The target was GTP cyclohydrolase-2, an enzyme of riboflavin biosynthesis. The site combined a short helix and its preceding loop with neighbouring strands and charged loops, and the binder was an 82-residue minibinder with three helices.

Target sequence: MSRVHNGMGRGTEERGRRRAGAAPGGTHAPVLEHSEPVTVPTDHGTFSVVGWRVPERSGAPATEHVSLSAPPPAGEEKLAPLVRLHSECLTGDVFGSWRCDCGPQLHLALERIHTHGGTVLYLRNHEGRGIGLVNKLRAYKLQDAGADTVDANTMLGLPAEARDYTAAARILTAMNLTTVRLLTNNPDKVSKLEALGITVADVLAHEVSPRTENVDYLRTKRDRMHHHLTHLAPGENS

Starting binder sequence: MSANERLYKILRRRYRLRKRAQGGSGEDDEDEGDPEFQARDALAAELDEQAPDLDFSKLSNAELANLVMAKFYAYRREQRAQ

Computed backbone of the complex, before any changes:
Amino acid sequence: MSRVHNGMGRGTEERGRRRAGAAPGGTHAPVLEHSEPVTVPTDHGTFSVVGWRVPERSGAPATEHVSLSAPPPAGEEKLAPLVRLHSECLTGDVFGSWRCDCGPQLHLALERIHTHGGTVLYLRNHEGRGIGLVNKLRAYKLQDAGADTVDANTMLGLPAEARDYTAAARILTAMNLTTVRLLTNNPDKVSKLEALGITVADVLAHEVSPRTENVDYLRTKRDRMHHHLTHLAPGENS
Amino acid sequence: MSANERLYKILRRRYRLRKRAQGGSGEDDEDEGDPEFQARDALAAELDEQAPDLDFSKLSNAELANLVMAKFYAYRREQRAQ
Repeated sequence: MSRVHNGMGRGTEERGRRRAGAAPGGTHAPVLEHSEPVTVPTDHGTFSVVGWRVPERSGAPATEHVSLSAPPPAGEEKLAPLVRLHSECLTGDVFGSWRCDCGPQLHLALERIHTHGGTVLYLRNHEGRGIGLVNKLRAYKLQDAGADTVDANTMLGLPAEARDYTAAARILTAMNLTTVRLLTNNPDKVSKLEALGITVADVLAHEVSPRTENVDYLRTKRDRMHHHLTHLAPGENS
Repeated sequence: MSANERLYKILRRRYRLRKRAQGGSGEDDEDEGDPEFQARDALAAELDEQAPDLDFSKLSNAELANLVMAKFYAYRREQRAQ
């Protein structure tokens, strides 16, 4: 009998390609395509990582997503698992943008999940709140010109919110994570998951601290503008 | 409406406004252009005006967020109880 190991060798009983979450009773619900688990060390700890391929309706290409999982500490195995749904934000998650809290939210999620066990589900079809990276950057450009977020999306002919949680619910179901404790600051995610058959047994806030450097940057910019204006005394600007 | 629902609506709005005043805005924020959000926010503002004695100014952002979620959970459990 093979067991799941942290090694790179074969021999696990629960191969990552085995069917998970198959519907009983002979229904035609397809098994969701996924990779075998891969052990990935990170700055936030070591995770079991699985790639997921989710078919789209209407002939669109399938979308791919990532689950990062860690076991619970001893004595907490009976709690419903923690889940964080993280919408991909390339500029924040990879490039460290200060225009949003996405990067810090991802880092905190990985820290909390590594500490307490559970799964971070990285949803790649959520970039730009579902409108995609190019449109997100176009919206940023309009915001630089004075539009707020709603106005920017409207000027582009786009919805302010287009994220779909169907893929998340299908992946959670395939992982047998049908009763979870959800890390979120937005209660609407609870309703969306429950409408898709996931039981949310508890909801825990997921707050990141304000960035100190952002506060200092804004203070410095204001102070430089004030010093600049006071330095331009009459006659120096001839 | 129950006490938990009333407190949840007030606290959710106060948390959002505090985050906005601190310059914190992210892609996980509420869709403020949504008519359903606007209706919920207007109701929450009215409820908050009726509760002048509520003071959460000494709570950190994390403490306030946790309180919002605790009241959401309490309200949801009331909706499901027999």

Each variant below was ranked against the working design, meaning the best one up to that point. All structures and binding outcomes came from computation, and none were measured.

## Design 1: positions 27, 35 and 66

The mutations were E to D at position 27, P to E at 35 and N to S at 66. In the binder's long loop, E27 had made a backbone hydrogen bond to target R163. P35 in helix 2 had no consistent partner, and N66 in helix 3 only grazed target A205.

The predicted interaction between the target and this variant suffered badly. No reliable binding pose emerged, and the blame could not be assigned to any one mutation.

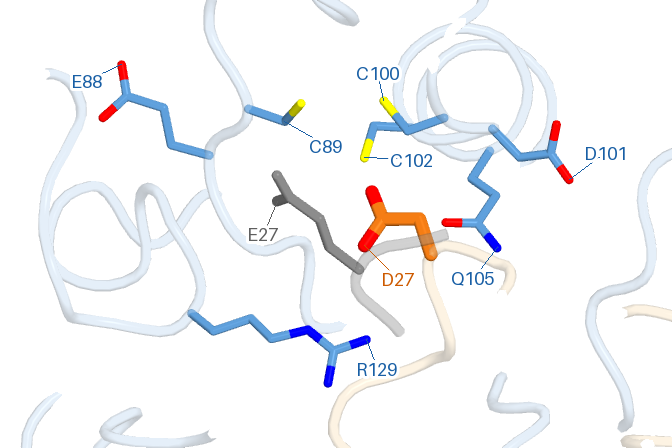
E to D at position 27, overlaid on the earlier pose, with the old side chain gray, the new one orange and target residues, including D101, Q105 and R129, blue. Here and below, any dashes link polar atoms that lie close in one sampled model; only those that persist from model to model count as bonds in the text.

## Design 2: positions 15, 32 and 62

This design combined Y to L at position 15, E to S at 32 and A to E at 62. Y15 in helix 1 had hydrogen-bonded to target E207, A62 in helix 3 had rested against that same glutamate, and loop residue E32 had brushed target V150.

Against the target, this form was predicted to perform far worse than the working design, and its placement was uncertain. Leucine cannot replace tyrosine's hydrogen bond, and a glutamate beside target E207 invites repulsion, so either may have contributed.

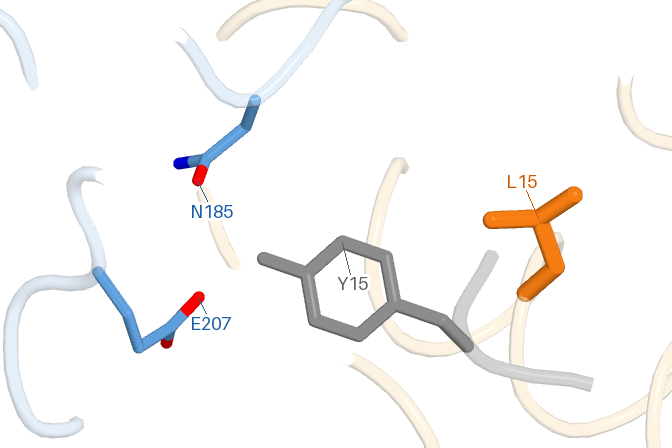
Y to L at position 15, overlaid on the earlier pose beside target N185 and E207.

## Design 3: position 12

Let's talk about R to F at position 12, where the helix 1 arginine had formed a salt bridge with target D188. It hurt predicted binding severely and left no dependable pose. In this sequence background, the ring apparently did not make up for the lost charge pair.

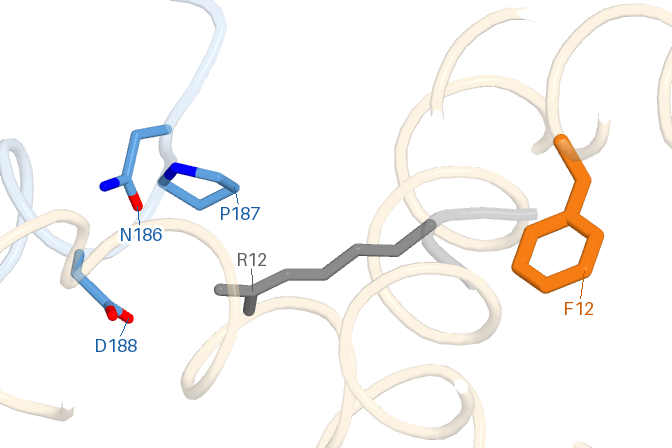
R to F at position 12, overlaid on the earlier pose near target N186, P187 and D188.

## Design 4: position 72

The mutation was F to I at position 72, in helix 3. The phenylalanine had lain on a hydrophobic patch formed by target P187, V190 and V203.

The modelled interaction suffered greatly, and the binder could not be placed with confidence. Isoleucine is also hydrophobic, but it is shorter and branches near the backbone, so it probably could not cover the patch as the ring had.

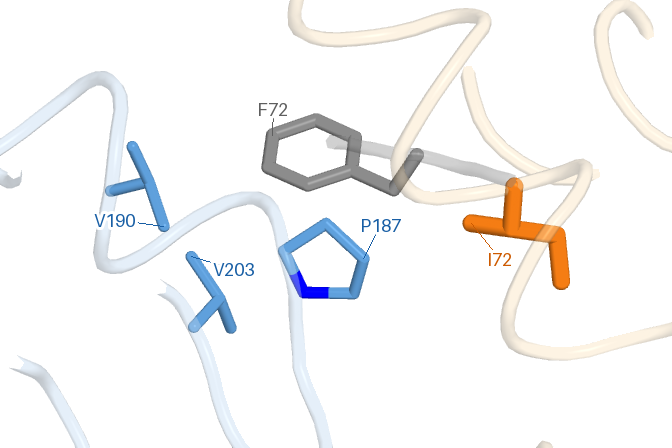
F to I at position 72, overlaid on the earlier pose against target P187, V190 and V203.

## Design 5: positions 26, 29 and 80

Here the mutations were G to S at position 26, D to N at 29 and R to Y at 80. Binder loop residues G26 and D29 had lightly touched target D101 and R129, respectively, while R80 in helix 3 had paired with target E194.

This form performed worse than the working design in the prediction, with no trustworthy pose. Losing the salt bridge at position 80 was a plausible cause, though the loop mutations could also have mattered.

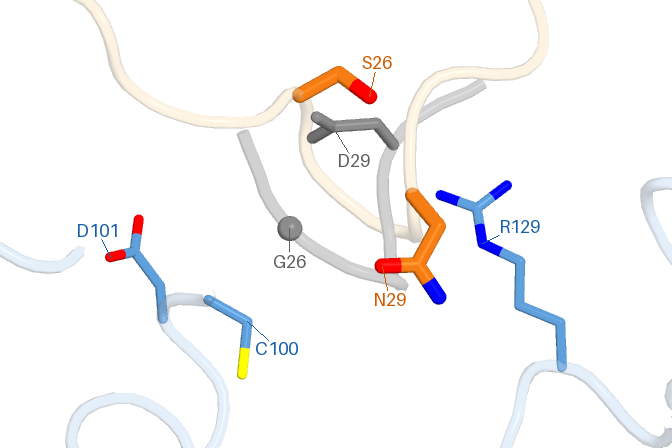
D to N at position 29 and G to S at 26, overlaid on the earlier pose near target C100, D101 and R129.

## Design 6: position 31

Next came D to V at position 31, a loop residue that had leaned on target E161. It hurt predicted binding, and the pose became uncertain. Removing an acid next to another acid might look helpful, so the original contact did not explain the result.

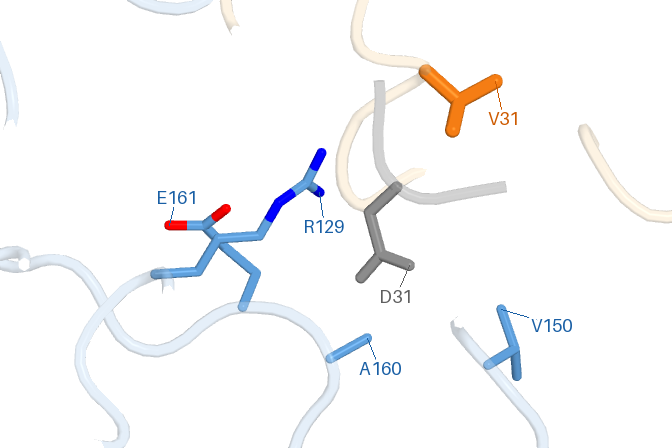
D to V at position 31, overlaid on the earlier pose near target R129, V150, A160 and E161.

## Design 7: position 65

The mutation was A to V at position 65, where helix 3 had just skimmed target N185, A205 and E207.

The computed interaction suffered heavily, and no convincing pose remained. The alanine may have occupied a tight space in which valine's extra methyl groups would hold the helix off the target.

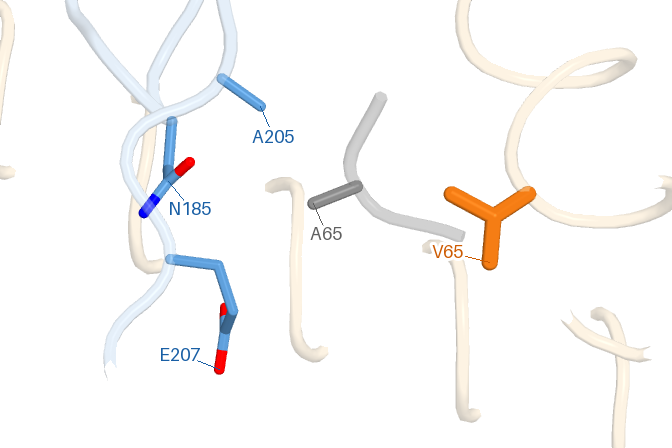
A to V at position 65, overlaid on the earlier pose beside target N185, A205 and E207.

## Design 8: positions 8, 29 and 61

This design carried Y to L at position 8, D to Y at 29 and N to H at 61. Y8 in helix 1 had sat against target P187, D29 had grazed target R129, and N61 in helix 3 had contacted target E207.

Against the target, it was predicted to do far worse than the working design. Lost aromatic packing on the proline was one possibility, but the pose was unreliable and the mutations could not be separated.

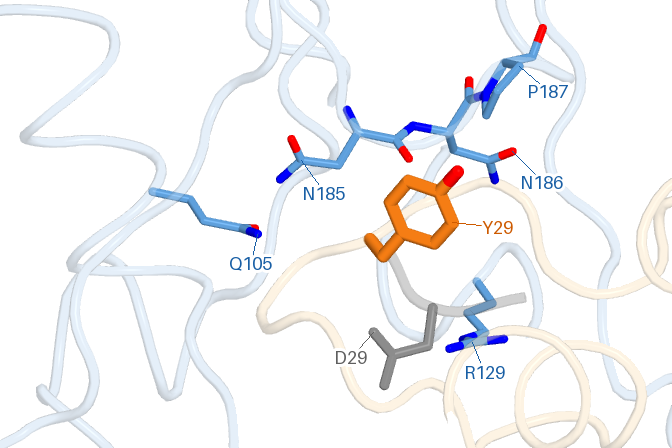
D to Y at position 29, overlaid on the earlier pose near target Q105, R129 and N185.

## Design 9: positions 12, 24 and 58

Consider R to F at position 12 together with G to Y at 24 and K to G at 58. R12 had paired with target D188, while G24 and K58, both in binder loops, had no lasting target contacts. The combination helped predicted binding greatly and became the working design.

In a shifted pose, F12 packed against target N186 and P187, and Y24 against target D101. Binder D28 gained a hydrogen bond to the backbone of target S87, while D29 gained a salt bridge to target R84 and a hydrogen bond to N185. D28 lost its pairing with target K189, and D31 its packing on target E161.

Since F12 alone had fared badly, the gain evidently needed one or both companions. Y24 may have supported a pose that suited F12, but an indirect effect of the flexible G58 was also possible.

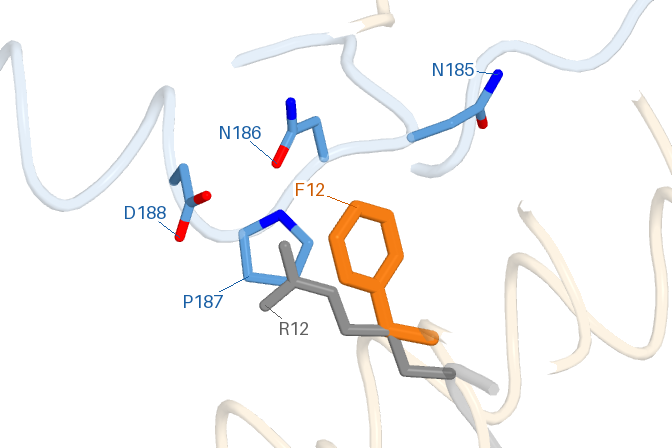
R to F at position 12, with target N185, N186, P187 and D188.

## Design 10: positions 31, 33 and 40

The new working design received D to L at position 31, G to L at 33 and R to Y at 40. D31 had formed salt bridges with target R163 and K192 and a hydrogen bond with N186, despite lying near the target's acidic E161 and D188. G33 had brushed the target around V150, and R40 in helix 2 had paired with target D188.

The predicted interaction suffered sharply, leaving no credible pose. The lost charge pairs were a likely cause, and replacing glycine may also have restricted the loop.

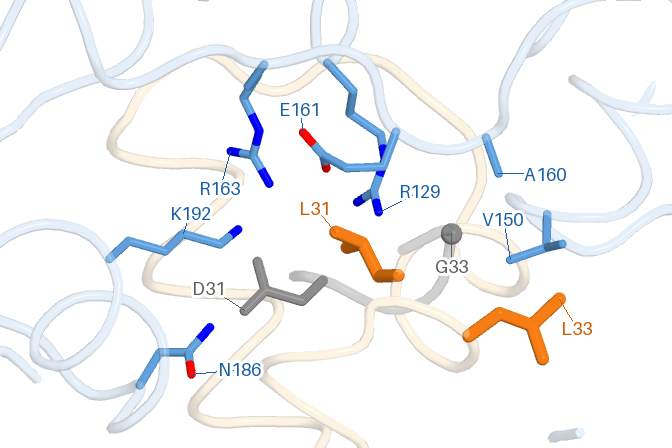
D to L at position 31 and G to L at 33, overlaid on the earlier pose near target V150, E161, R163 and K192.

## Design 11: position 21

The mutation was A to L at position 21, a helix 1 residue that had only just reached target R222 and G235.

This form performed on a par with the working design in the prediction and was not kept. L21 packed against target L229 and the binder loop picked up contacts, but D29 lost its hydrogen bond to target N185. The gains and the loss may have cancelled.

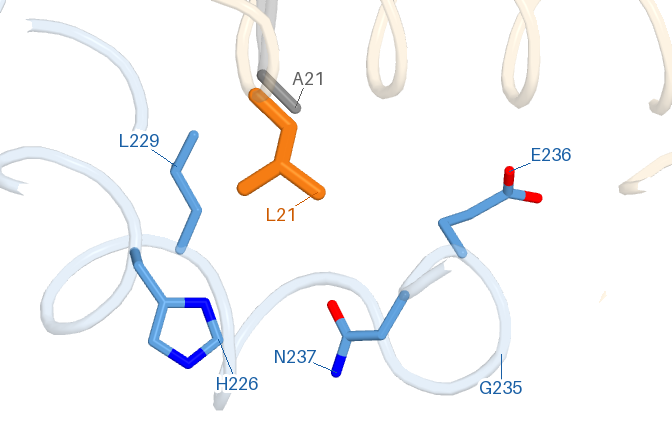
A to L at position 21, with target H226, L229 and G235.

## Design 12: position 20

Now take R to T at position 20, where the helix 1 arginine had no regular target partner. It left predicted binding about the same and was not carried forward.

T20 found no partner either, although the pose moved and the loop traded contacts, with binder D29 pairing with target R129 instead of R84. This suggested that the loop had several comparable arrangements.

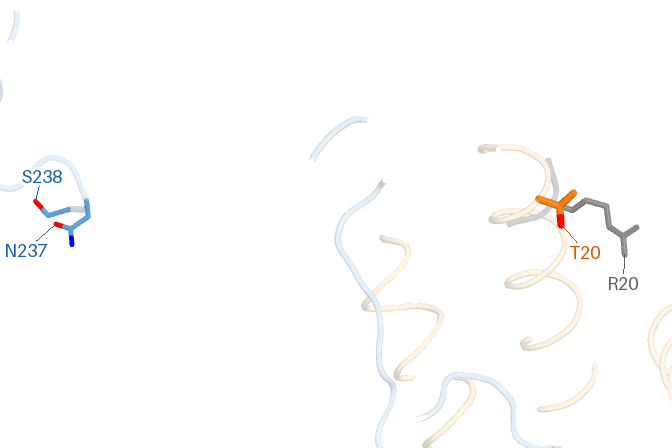
R to T at position 20, with target N237 and S238.

## Design 13: positions 8, 15 and 29

The mutations were Y to I at position 8, Y to L at 15 and D to W at 29. Y8 had rested on target P187, and Y15 had hydrogen-bonded to target N185 and E207. D29 had paired with target R84 and hydrogen-bonded to Q105 and N185.

The modelled interaction suffered severely, and the pose was unresolved. The result echoed earlier combinations that removed either tyrosine, though a bulky tryptophan in place of a charged aspartate could also have been responsible.

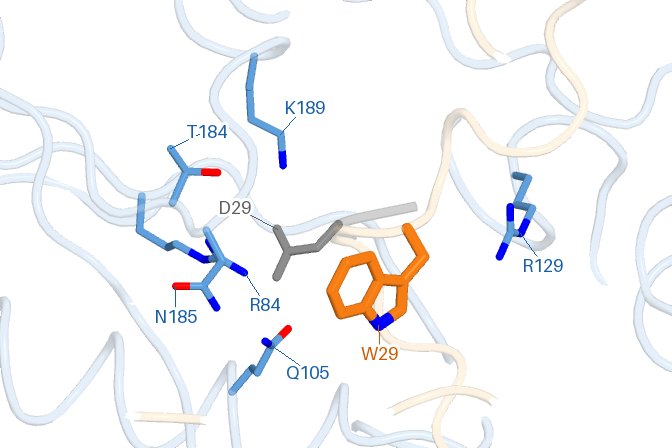
D to W at position 29, with target R84, Q105 and N185.

## Design 14: position 73

The mutation was Y to R at position 73, in helix 3, where the tyrosine had lain against target D202.

Against the target, this form was predicted to perform far better than the working design, and it took over that role. R73 packed against target V203 and hydrogen-bonded to its backbone. Meanwhile, binder D29 lost its hydrogen bond to target N185, and D31 its salt bridge to target K192. Arginine probably suited this spot because it could reach the strand backbone while bringing positive charge near the target's acidic D202, although no salt bridge appeared there.

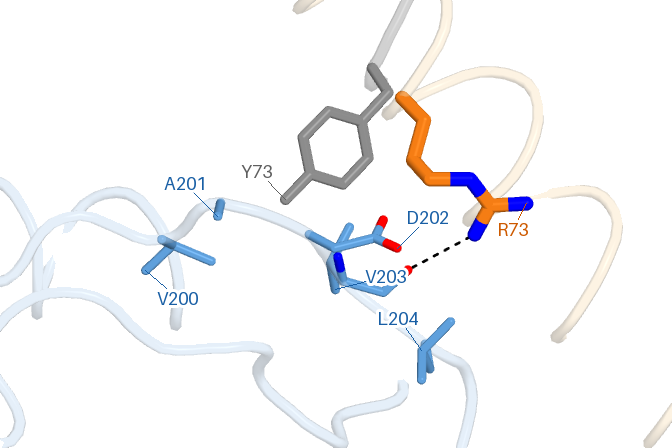
Y to R at position 73, with target D202, V203 and L204.

## Design 15: position 72

Let's turn to F to W at position 72, whose ring had covered target P187, V190 and V203. It hurt predicted binding.

W72 touched the same patch, and binder Y8 gained a hydrogen bond to target D188. However, Y15 lost its hydrogen bond to target N185, and M69 and R73 lost their packing on target N186 and V203, respectively. The larger ring probably disturbed its neighbours. Together with the isoleucine result, this pointed to a narrow preference for size and shape.

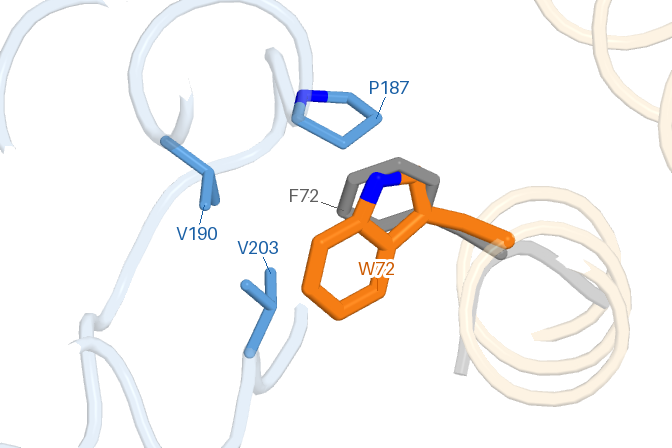
F to W at position 72, with target P187, V190 and V203.

## Design 16: position 15

The mutation was Y to N at position 15. The tyrosine had both packed against and hydrogen-bonded to target N185 and E207.

The predicted interaction suffered badly, with no reliable placement. Asparagine can form hydrogen bonds but is short, while leucine, tried earlier in combinations, offers only packing. The position seemed to need tyrosine's reach, ring and hydroxyl together.

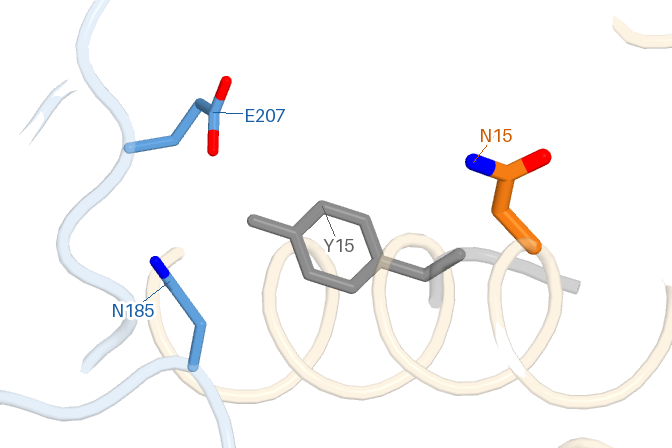
Y to N at position 15, overlaid on the earlier pose beside target N185 and E207.

## Design 17: position 73

The mutation was R to E at position 73, where arginine had rested on target V203 and hydrogen-bonded to its backbone.

This form was predicted to perform worse than the working design. E73 kept those contacts, and binder R76 gained packing on target V190, but the new negative charge sat close to target D202. With the local contacts preserved, repulsion was the likeliest explanation.

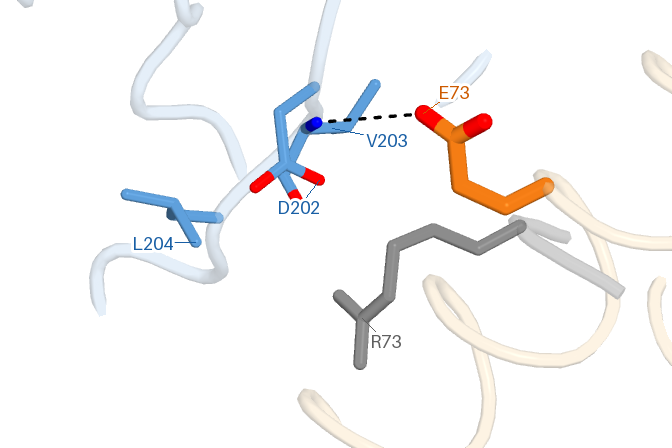
R to E at position 73, with target D202, V203 and L204.

## What the predictions favored

Design 14 ranked best overall, far above the start in predicted binding. It carried R to F at position 12, G to Y at 24, K to G at 58 and Y to R at 73.

Final binder sequence: MSANERLYKILFRRYRLRKRAQGYSGEDDEDEGDPEFQARDALAAELDEQAPDLDFSGLSNAELANLVMAKFRAYRREQRAQ

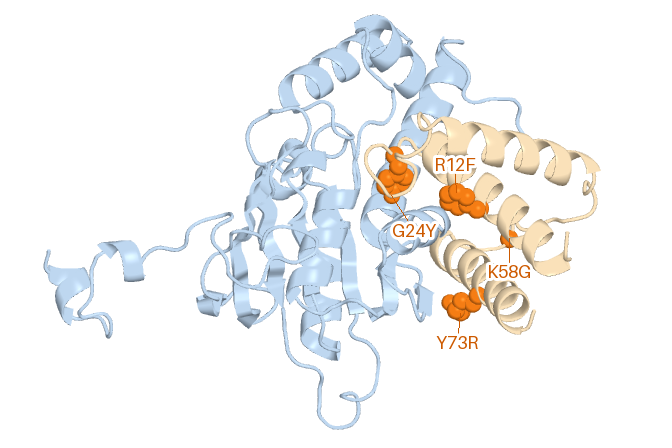
The final complex, with the target pale blue, the binder pale orange and side chains that differ from the start as orange spheres.

The predictions favored hydrophobic cover over target P187, V190 and V203. Binder Y8, F12, V68, M69 and F72 gathered around the proline, and phenylalanine beat both isoleucine and tryptophan at position 72. F12 was favored only in the company of Y24 and G58.

Around that core, they favored tyrosine at binder position 15 to reach target N185 and E207, a small alanine at 65, and arginine at 73 along the target strand. Binder K19, R40 and R76 met the target acids D101 and E207, D188, and E194, respectively. In the loop, binder D28, D31 and D34 paired with the target's basic R84, R163 and K189, and K192, respectively, though loop partners varied between designs.

The predictions argued against shortening Y15, enlarging A65, resizing F72, making D31 hydrophobic or placing an acid at position 73 beside target D202.